Student: Which surface does this antibody Fv cover on its target, a tyrosine-specific protein phosphatase domain-containing protein from an unclassified Caudoviricetes phage?

Target: MSIVSVKVTRKRKGVIYVPRGVGCAVNPGTNLISIEYNRADNYGIDDGVNVFEIDGFDNPINSRNAELVEWVKACNGENIVVHCEMGMKRSKQVALWIIEHFGYHMMDTIEFQRPGDGNWVRYNRYRSGE

Starting design: VH: EVQLVESGGGLVQPGGSLRLSCAASGYTLSFFPMHWVRQAPGKGLEWVGYNYLSRGKTNYNEKFKGRFTISSDKSKNTAYLQMNSLRAEDTAVYYCSRNGPGRSLDYWGQGTLVTVSS VL: DIQMTQSPSSLSASVGDRVTITCRASQAISSYLAWYQQKPGKAPKLLIYSADKLQTGVPSRFSGSGSGTDFTLTISSLQPEDFATYYCQEGLSYPLTFGQGTKVEIK

In silico complex, binder last:
Amino acid sequence: MSIVSVKVTRKRKGVIYVPRGVGCAVNPGTNLISIEYNRADNYGIDDGVNVFEIDGFDNPINSRNAELVEWVKACNGENIVVHCEMGMKRSKQVALWIIEHFGYHMMDTIEFQRPGDGNWVRYNRYRSGE
Amino acid sequence: EVQLVESGGGLVQPGGSLRLSCAASGYTLSFFPMHWVRQAPGKGLEWVGYNYLSRGKTNYNEKFKGRFTISSDKSKNTAYLQMNSLRAEDTAVYYCSRNGPGRSLDYWGQGTLVTVSS
Amino acid sequence: DIQMTQSPSSLSASVGDRVTITCRASQAISSYLAWYQQKPGKAPKLLIYSADKLQTGVPSRFSGSGSGTDFTLTISSLQPEDFATYYCQEGLSYPLTFGQGTKVEIK
Repeated sequence: MSIVSVKVTRKRKGVIYVPRGVGCAVNPGTNLISIEYNRADNYGIDDGVNVFEIDGFDNPINSRNAELVEWVKACNGENIVVHCEMGMKRSKQVALWIIEHFGYHMMDTIEFQRPGDGNWVRYNRYRSGE
Repeated sequence: EVQLVESGGGLVQPGGSLRLSCAASGYTLSFFPMHWVRQAPGKGLEWVGYNYLSRGKTNYNEKFKGRFTISSDKSKNTAYLQMNSLRAEDTAVYYCSRNGPGRSLDYWGQGTLVTVSS
Repeated sequence: DIQMTQSPSSLSASVGDRVTITCRASQAISSYLAWYQQKPGKAPKLLIYSADKLQTGVPSRFSGSGSGTDFTLTISSLQPEDFATYYCQEGLSYPLTFGQGTKVEIK
């Protein structure tokens, strides 16, 4: 039996919203919007992650709109991860805003490699079995 | 469009000092780490360090710690490499480059030559 | 520190040849590997990031493969403008380290 290989064009402009545990574990070079109450360093986010920090006490779209627009443009169509504590309301609001204003699409999954053991982890936004 | 332009290279005597600049345009420099990489004549590439201005992070190749200082000025959208106690083996073209996916270096300046010679 | 070893150090090939350059890391680096092309007197240019992802604007004849410790850059049909030195670079940890380079000469 022959297997037909299909060339898959790399998808651009993907955005996903995730809880803190996933957002803080993303690999170097990831573009991350962090909606938290402290600086990214206090959550152990790797030094090589490109982070835009949104104060968890602010309305995420209104308080820093101009800077956020510049940051998203600087990502140059690469994928963006958005997290807040639970990955349910604020991170979703920001992800949907990015979709609406920048023509991104919602990703269902993100994969990352754990630093300690090198095993790949896949996060699914719908939480498989839930 | 993203552009990086290094300047400040030149001839300097051993023991001297020199400050290199990397002017960024087309994006806000503080959004991403800015790396410095050097290349001695006819040799390969060597990482010097980076500054990540918005996260307050600076890191150095241990080989240069104490002699080189990396900084940035947000108002000028410019990164700096201060080199002190220069030696002949510091002769190289010095590049700045922007942090990219997987810690690749996705945009580079043209480089500036530093020559350390008596 | 992670050491990156490229092979070969140099090669000569004809236009249209398939060219393969390898890079070995002294420890596993997952897929945190980039490939650069550098022409004389010019800055390096990013070709491949994350082991197998083609940078925007790079011709599709360039491809990357591998993970862990062993990585390959392939040029499927060598062109005259591909005369250059190629470097791999690991992005897993600091210091960032580069391979010693592979010089590709066109016959």

Tutor: The heavy chain covers an acidic stretch from Asp41 to Val51 and a helix bearing Glu70, Trp71 and Ala74. The light chain lies near Asn27, Pro28 and Gln113. Numbering is sequential along each chain. Every structure and binding effect here, however plausible, is computed rather than measured.

Student: Heavy-chain Tyr50 hydrogen-bonds to the target's Asp47, while Arg103 rests on Pro28 and pairs with Asp46. Weaker or stronger: the binder with Y50F/R103I?

Tutor: Stronger, by prediction, so this becomes the parent, the design to beat. Phe50 lies against Asp47, and Ile103 keeps the Pro28 contact. Nonpolar contact apparently suffices here, though neither mutation can be credited alone.

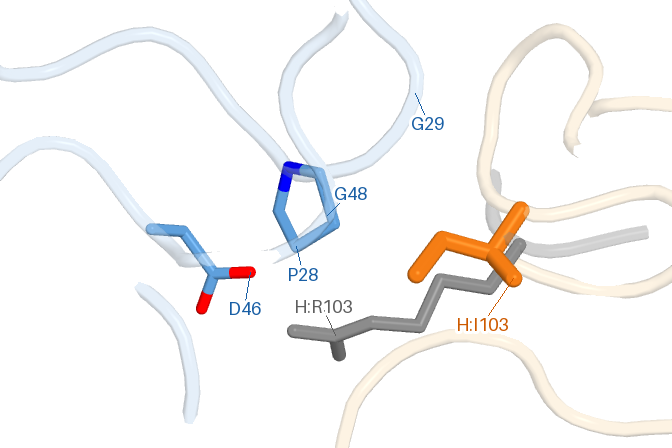
Heavy-chain R103I near target Pro28 and Asp46, with the old side chain gray, the new one orange and target residues blue. These views use one predicted model apiece and draw its polar contacts as dashes; some don't hold up in repeat predictions, and the text doesn't count them.

Student: Light-chain Tyr49 lies against Glu78 and hydrogen-bonds to it, and Gly91 grazes Pro28. Would Y49W/G91A disrupt binding?

Tutor: Yes, predicted binding is badly disrupted. Neither new residue keeps a steady contact, and light-chain Tyr94 loses its bond to Asp46. Losing the partner for Glu78 may contribute, as may the added bulk.

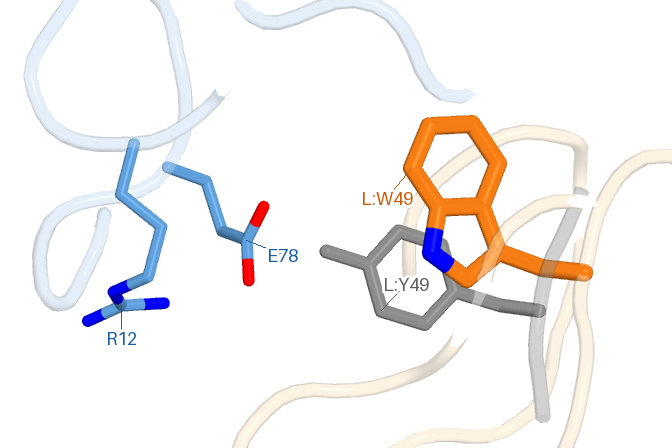
Light-chain Y49W near target Arg12 and Glu78.

Student: Heavy-chain Lys57 forms salt bridges with Asp41 and Asp47. Rate heavy-chain K57H with light-chain Y49N, at the Glu78 contact.

Tutor: Harmful, most likely, according to the prediction. His57 hydrogen-bonds to both aspartates, but a mostly neutral ring probably suits them less than lysine's charge. Asn49 still bonds to Glu78 without tyrosine's packing, so either loss could matter.

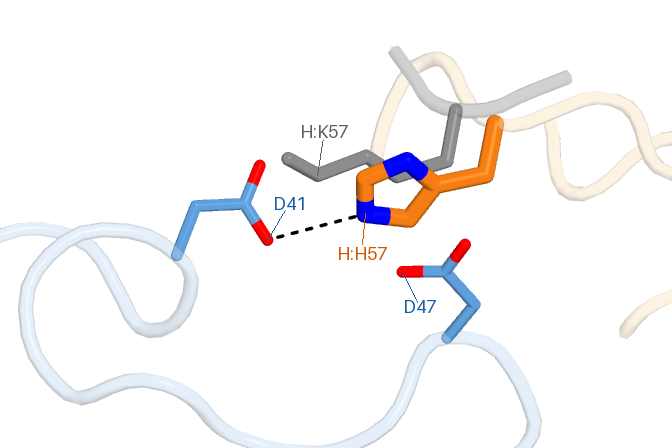
Heavy-chain K57H near target Asp41 and Asp47.

Student: Heavy-chain Pro33 brushes Asp47, Gly48 and Asn50, while Tyr52 meets Asn50 and bonds to the Val51 backbone. Tell me whether P33I/Y52L affects binding.

Tutor: It seems to: predicted binding weakens sharply, and no reliable complex emerges. Leucine's side chain cannot hydrogen-bond, and replacing proline may reshape the loop, but those are inferences.

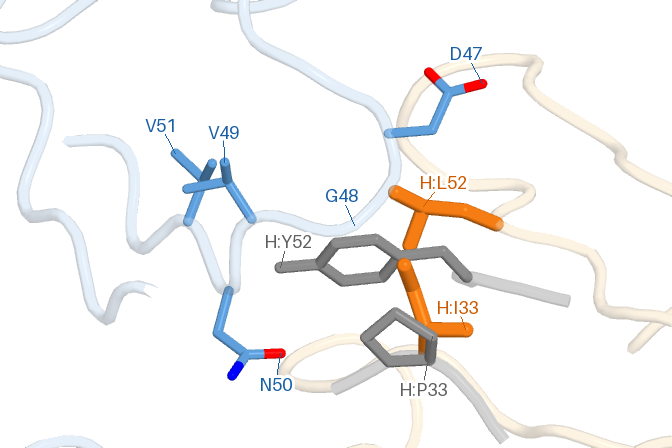
Heavy-chain P33I/Y52L near target Asp47 through Val51.

Student: Heavy-chain Thr28 hydrogen-bonds to Glu70, and light-chain Lys53 just reaches Arg10. Does the variant with heavy-chain T28R and light-chain K53D bind less well than the parent?

Tutor: No, it is predicted to bind better, and becomes the parent. Arg28 forms a salt bridge with Glu70. Asp53 only skims Lys11, but neighbouring light-chain Asp52 now pairs with that lysine. Better charge matching at either site could explain the gain.

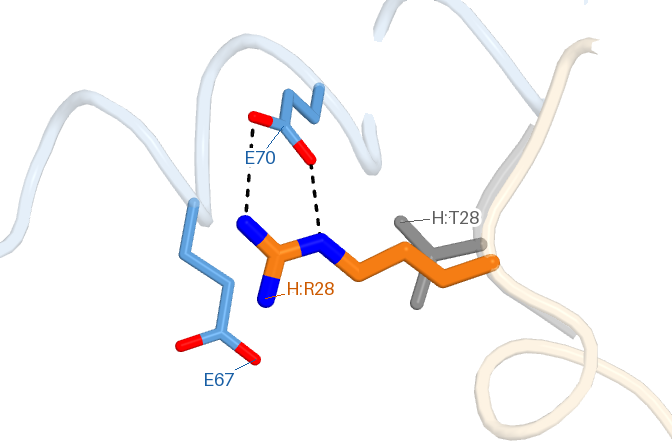
Heavy-chain T28R near target Glu67 and Glu70.

Student: Heavy-chain Phe32 nestles against Asn50, Ala74 and Cys75, and light-chain Tyr49 now bonds to Arg12 as well as Glu78. Is complex formation favoured or disfavoured by heavy-chain F32Y with light-chain Y49N?

Tutor: Strongly disfavoured in the model, with no dependable placement. The added hydroxyl may not fit Phe32's niche, though Y49N also appeared in an earlier weakened variant.

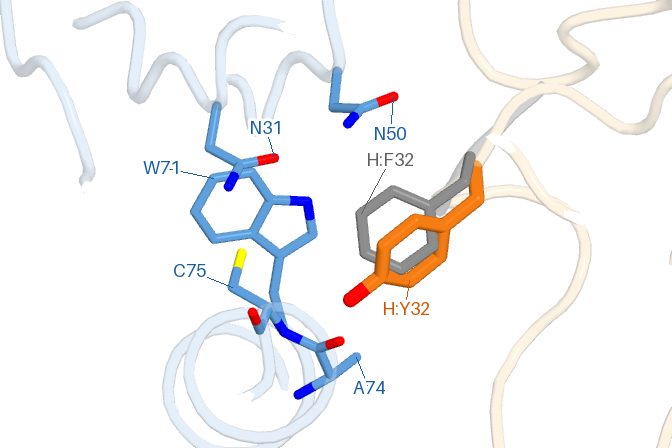
Heavy-chain F32Y overlaid on the parent's pose, near target Asn50, Ala74 and Cys75.

Student: Light-chain Thr56 grazes Arg12 and Asn76, while Tyr94 hydrogen-bonds to Asp46 and the Gly48 backbone. Weaker or stronger with T56N/Y94L?

Tutor: Weaker, as computed. Asn56 remains marginal, and Leu94 has no lasting contact. The loss of tyrosine's hydrogen bonds is the likelier cause.

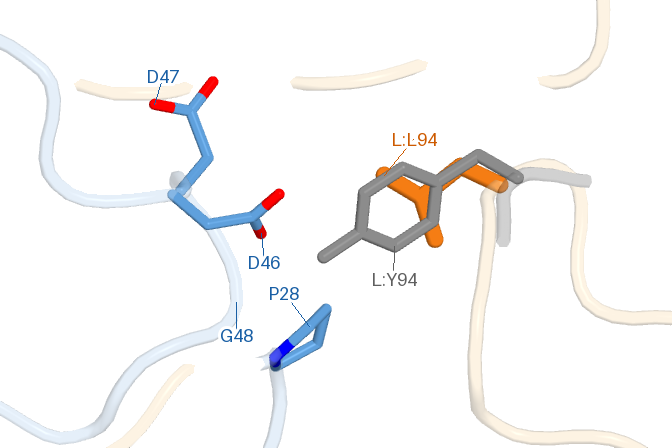
Light-chain Y94L near target Asp46 and Gly48.

Student: Heavy-chain Pro101 touches Glu78, light-chain Ser30 touches Trp120, and light-chain Tyr49 bonds to Arg12 and Glu78. Would heavy-chain P101I with light-chain S30Y/Y49K disrupt binding?

Tutor: No, it enhances predicted binding and becomes the parent. Ile101 stays against Glu78, Tyr30 covers Gln113 and Gly118, and Lys49 forms a salt bridge with Glu78, despite the like charge of nearby Arg12. Heavy-chain Gly102 also gains a backbone bond with Gly29, perhaps because removing proline lets its loop adjust. Any of these could contribute.

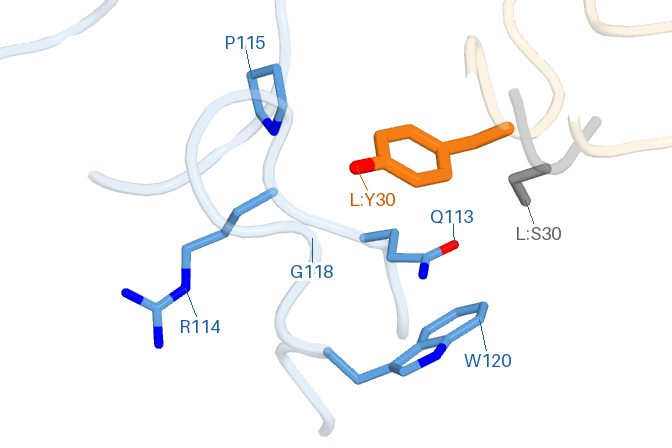
Light-chain S30Y near target Gln113, Gly118 and Trp120.

Student: Heavy-chain Gly100 lightly touches Gly29, and light-chain Leu54 has no steady contact. Rate heavy-chain G100S with light-chain L54A.

Tutor: Neutral, most likely, in the model, so the parent stays. Ala54's backbone bonds to Arg12 and Ser100 brushes Gly29 and Asn50, while heavy-chain Gly102 loses its bond to Gly29. These small shifts may cancel.

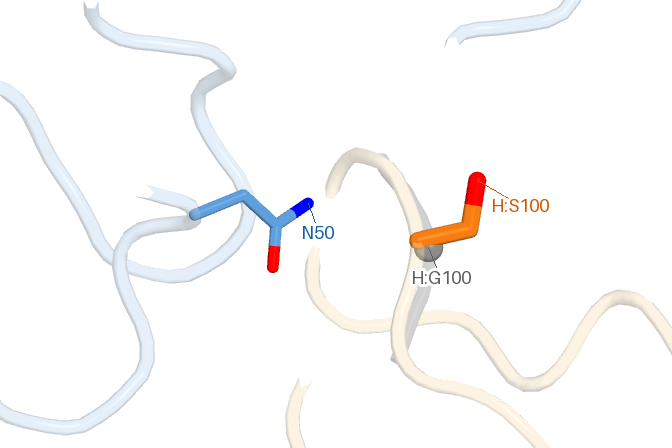
Heavy-chain G100S near target Asn50.

Student: Heavy-chain Phe31 lies across Glu67, Glu70 and Trp71. Arg55 pairs with Asp41, bonds to the backbone of Ile45, Asp46 and Val49, and leans on Val51. Tell me whether F31V/R55V affects binding.

Tutor: It seems to: predicted binding weakens greatly, leaving no trustworthy pose. Valine is probably too short to replace either the broad ring or arginine's charged, hydrogen-bonding tip.

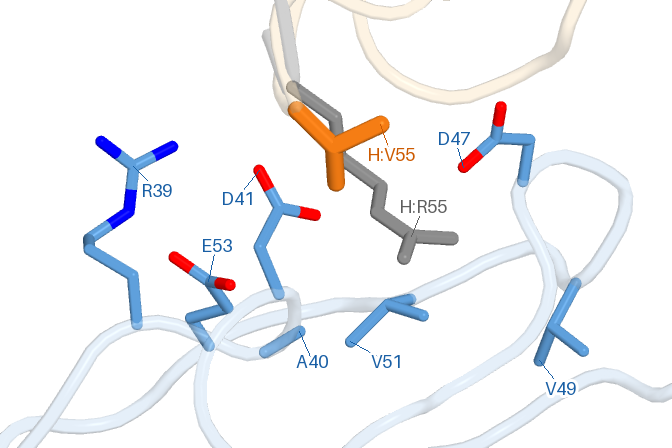
Heavy-chain R55V overlaid on the parent's pose, near target Asp41, Val49 and Val51.

Student: Heavy-chain Tyr52 bonds to the backbone of Val49 and Val51, and light-chain Tyr30 covers Gln113 and Gly118. Does heavy-chain Y52N with light-chain Y30E bind less well than the parent?

Tutor: No, about as well by prediction, and the parent is kept. Asn52 bonds to the backbone of Asp47 and Val49, which leucine could not offer, so hydrogen bonding may matter more here than the ring. Glu30 reaches Trp120, with no net penalty evident despite the nearby negative Glu111.

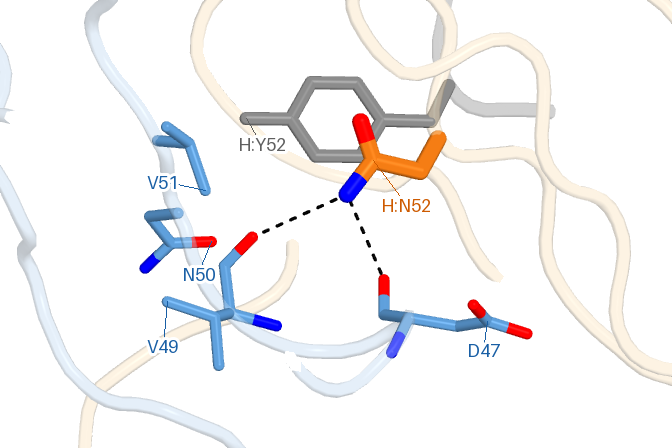
Heavy-chain Y52N near target Asp47, Val49 and Val51.

Student: Heavy-chain Phe31 covers the helix, Phe50 touches Asp47, and Arg55 holds Asp41 and the nearby backbone. Is complex formation favoured or disfavoured by F31I/F50Q/R55K?

Tutor: Heavily disfavoured, the prediction says, and no convincing complex forms. Lysine keeps the charge but lacks arginine's flat spread of hydrogen-bond donors. With both rings also gone, the cause cannot be isolated.

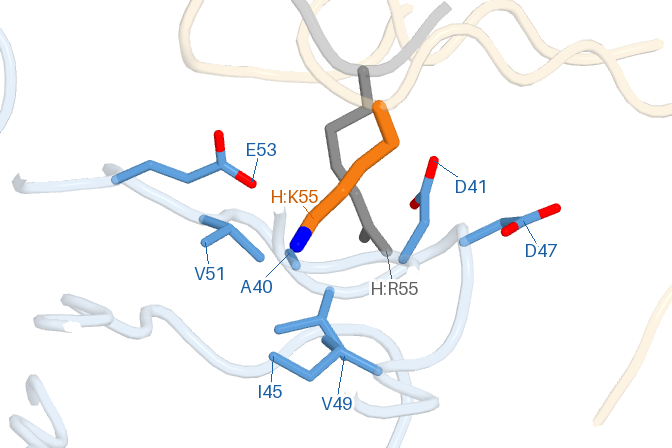
Heavy-chain R55K overlaid on the parent's pose, near target Asp41, Ile45 and Val49.

Student: Heavy-chain Ser54 bonds to Arg39 through its backbone, and light-chain Tyr94 bonds to Asp46 and Gly48. Weaker or stronger: heavy-chain S54M with light-chain Y94H?

Tutor: Weaker, in the model. Met54 keeps the backbone bond, but His94 loses steady contact, and heavy-chain Asn99 lets go of Gly48. Histidine, like leucine, probably lacks the reach of tyrosine's hydroxyl.

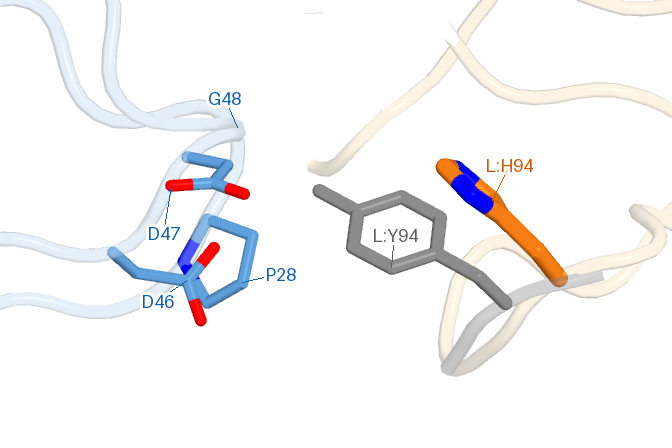
Light-chain Y94H near target Asp46 and Gly48.

Student: Heavy-chain Arg55 pairs with Asp41, Asn99 bonds to Asn50 and the Gly48 backbone, and Ile103 rests on Pro28. Would R55Y/N99L/I103N disrupt binding?

Tutor: Yes, severely by prediction, with no credible binding arrangement. The mutations remove a charge, replace a hydrogen-bonding amide with hydrocarbon, and make the partner of the nonpolar Pro28 small and polar. Each could hurt.

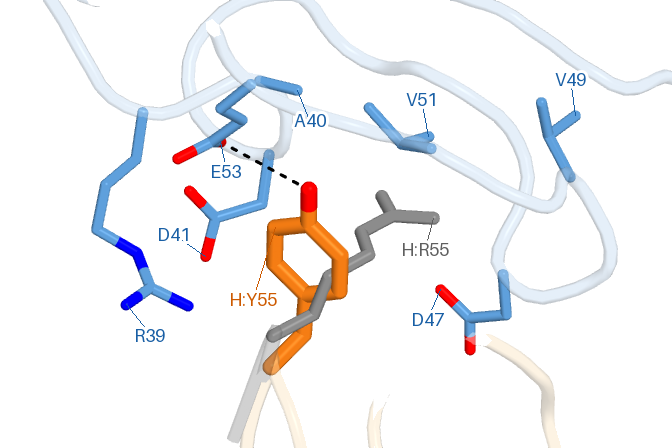
Heavy-chain R55Y near target Asp41, Val49 and Val51.

Student: Heavy-chain Phe31 spans Glu67, Glu70 and Trp71, and light-chain Leu92 touches Pro115. Rate heavy-chain F31L with light-chain L92E.

Tutor: Very harmful, most likely, as computed. Leu31 retains only Trp71, while Glu92 keeps Pro115 and adds a bond to the Gly116 backbone. With the valine and isoleucine variants, this suggests the helix prefers a broad ring, though Phe31 never changes alone.

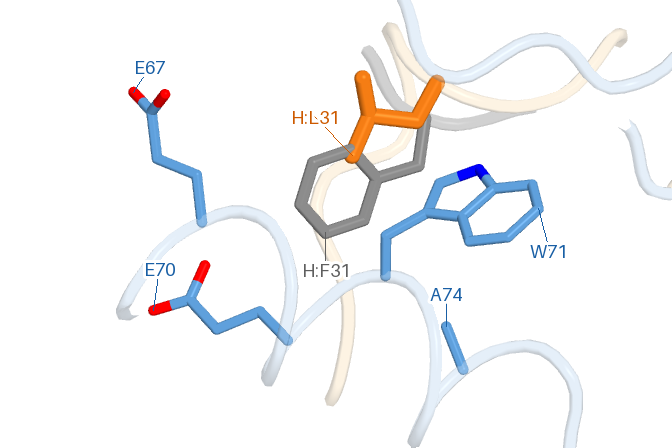
Heavy-chain F31L near target Glu67, Glu70 and Trp71.

Student: Heavy-chain Arg55 holds Asp41 and the nearby backbone, heavy-chain Tyr107 bonds to Asn76, and light-chain Tyr30 covers Gln113 and Gly118. Tell me whether heavy-chain R55K/Y107H with light-chain Y30F affects binding.

Tutor: It seems to: predicted binding weakens. Lys55 keeps its bonds to the Asp46 and Val49 backbone but loses the Ile45 bond and the Asp41 salt bridge. His107 loses Asn76, while Phe30 keeps its contacts and adds Pro115. The heavy-chain losses are the likelier cause.

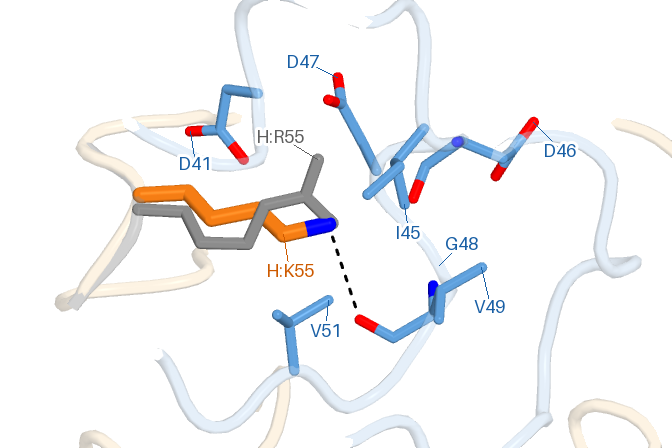
Heavy-chain R55K near target Asp41, Ile45, Asp46 and Val49.

Student: Which design comes out best?

Tutor: The one carrying heavy-chain T28R/Y50F/P101I/R103I and light-chain S30Y/Y49K/K53D. Its modelled interface is confident, and it is predicted to bind far better than the starting design.

Final design: VH: EVQLVESGGGLVQPGGSLRLSCAASGYRLSFFPMHWVRQAPGKGLEWVGFNYLSRGKTNYNEKFKGRFTISSDKSKNTAYLQMNSLRAEDTAVYYCSRNGIGISLDYWGQGTLVTVSS VL: DIQMTQSPSSLSASVGDRVTITCRASQAIYSYLAWYQQKPGKAPKLLIKSADDLQTGVPSRFSGSGSGTDFTLTISSLQPEDFATYYCQEGLSYPLTFGQGTKVEIK

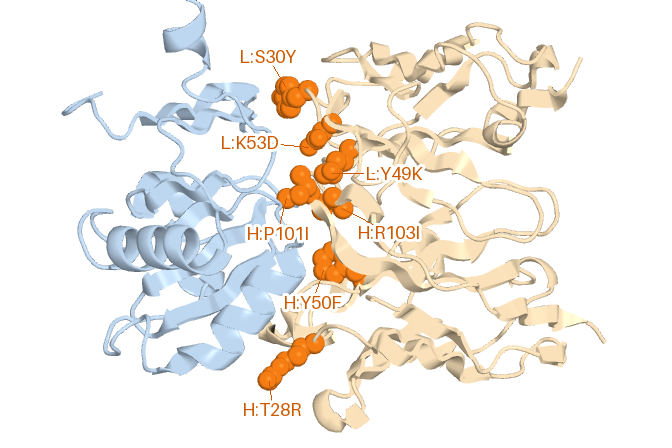
The whole final complex, with the target pale blue, the binder pale orange and side chains that differ from the start as orange spheres.

Student: What does this target want from a binder?

Tutor: Since mutations always come in groups, the lessons for single positions are inferences. At the stretch from Asp41 to Val51, the predictions favour heavy-chain Arg55 for charge and backbone bonding, Lys57 for charge, a hydrogen-bonding side chain at 52, Asn99, and the long reach of light-chain Tyr94. On the helix, they favour heavy-chain Phe31 and Phe32, with Arg28 facing Glu70. Light-chain Lys49 suits Glu78, and nonpolar heavy-chain Phe50, Ile101 and Ile103 fit their contacts. Light-chain position 30 looks more forgiving.

The predictions argue against replacing heavy-chain Arg55, even with lysine, trading heavy-chain Phe31 for an aliphatic residue, shortening light-chain Tyr94, or putting tryptophan or asparagine at light-chain 49.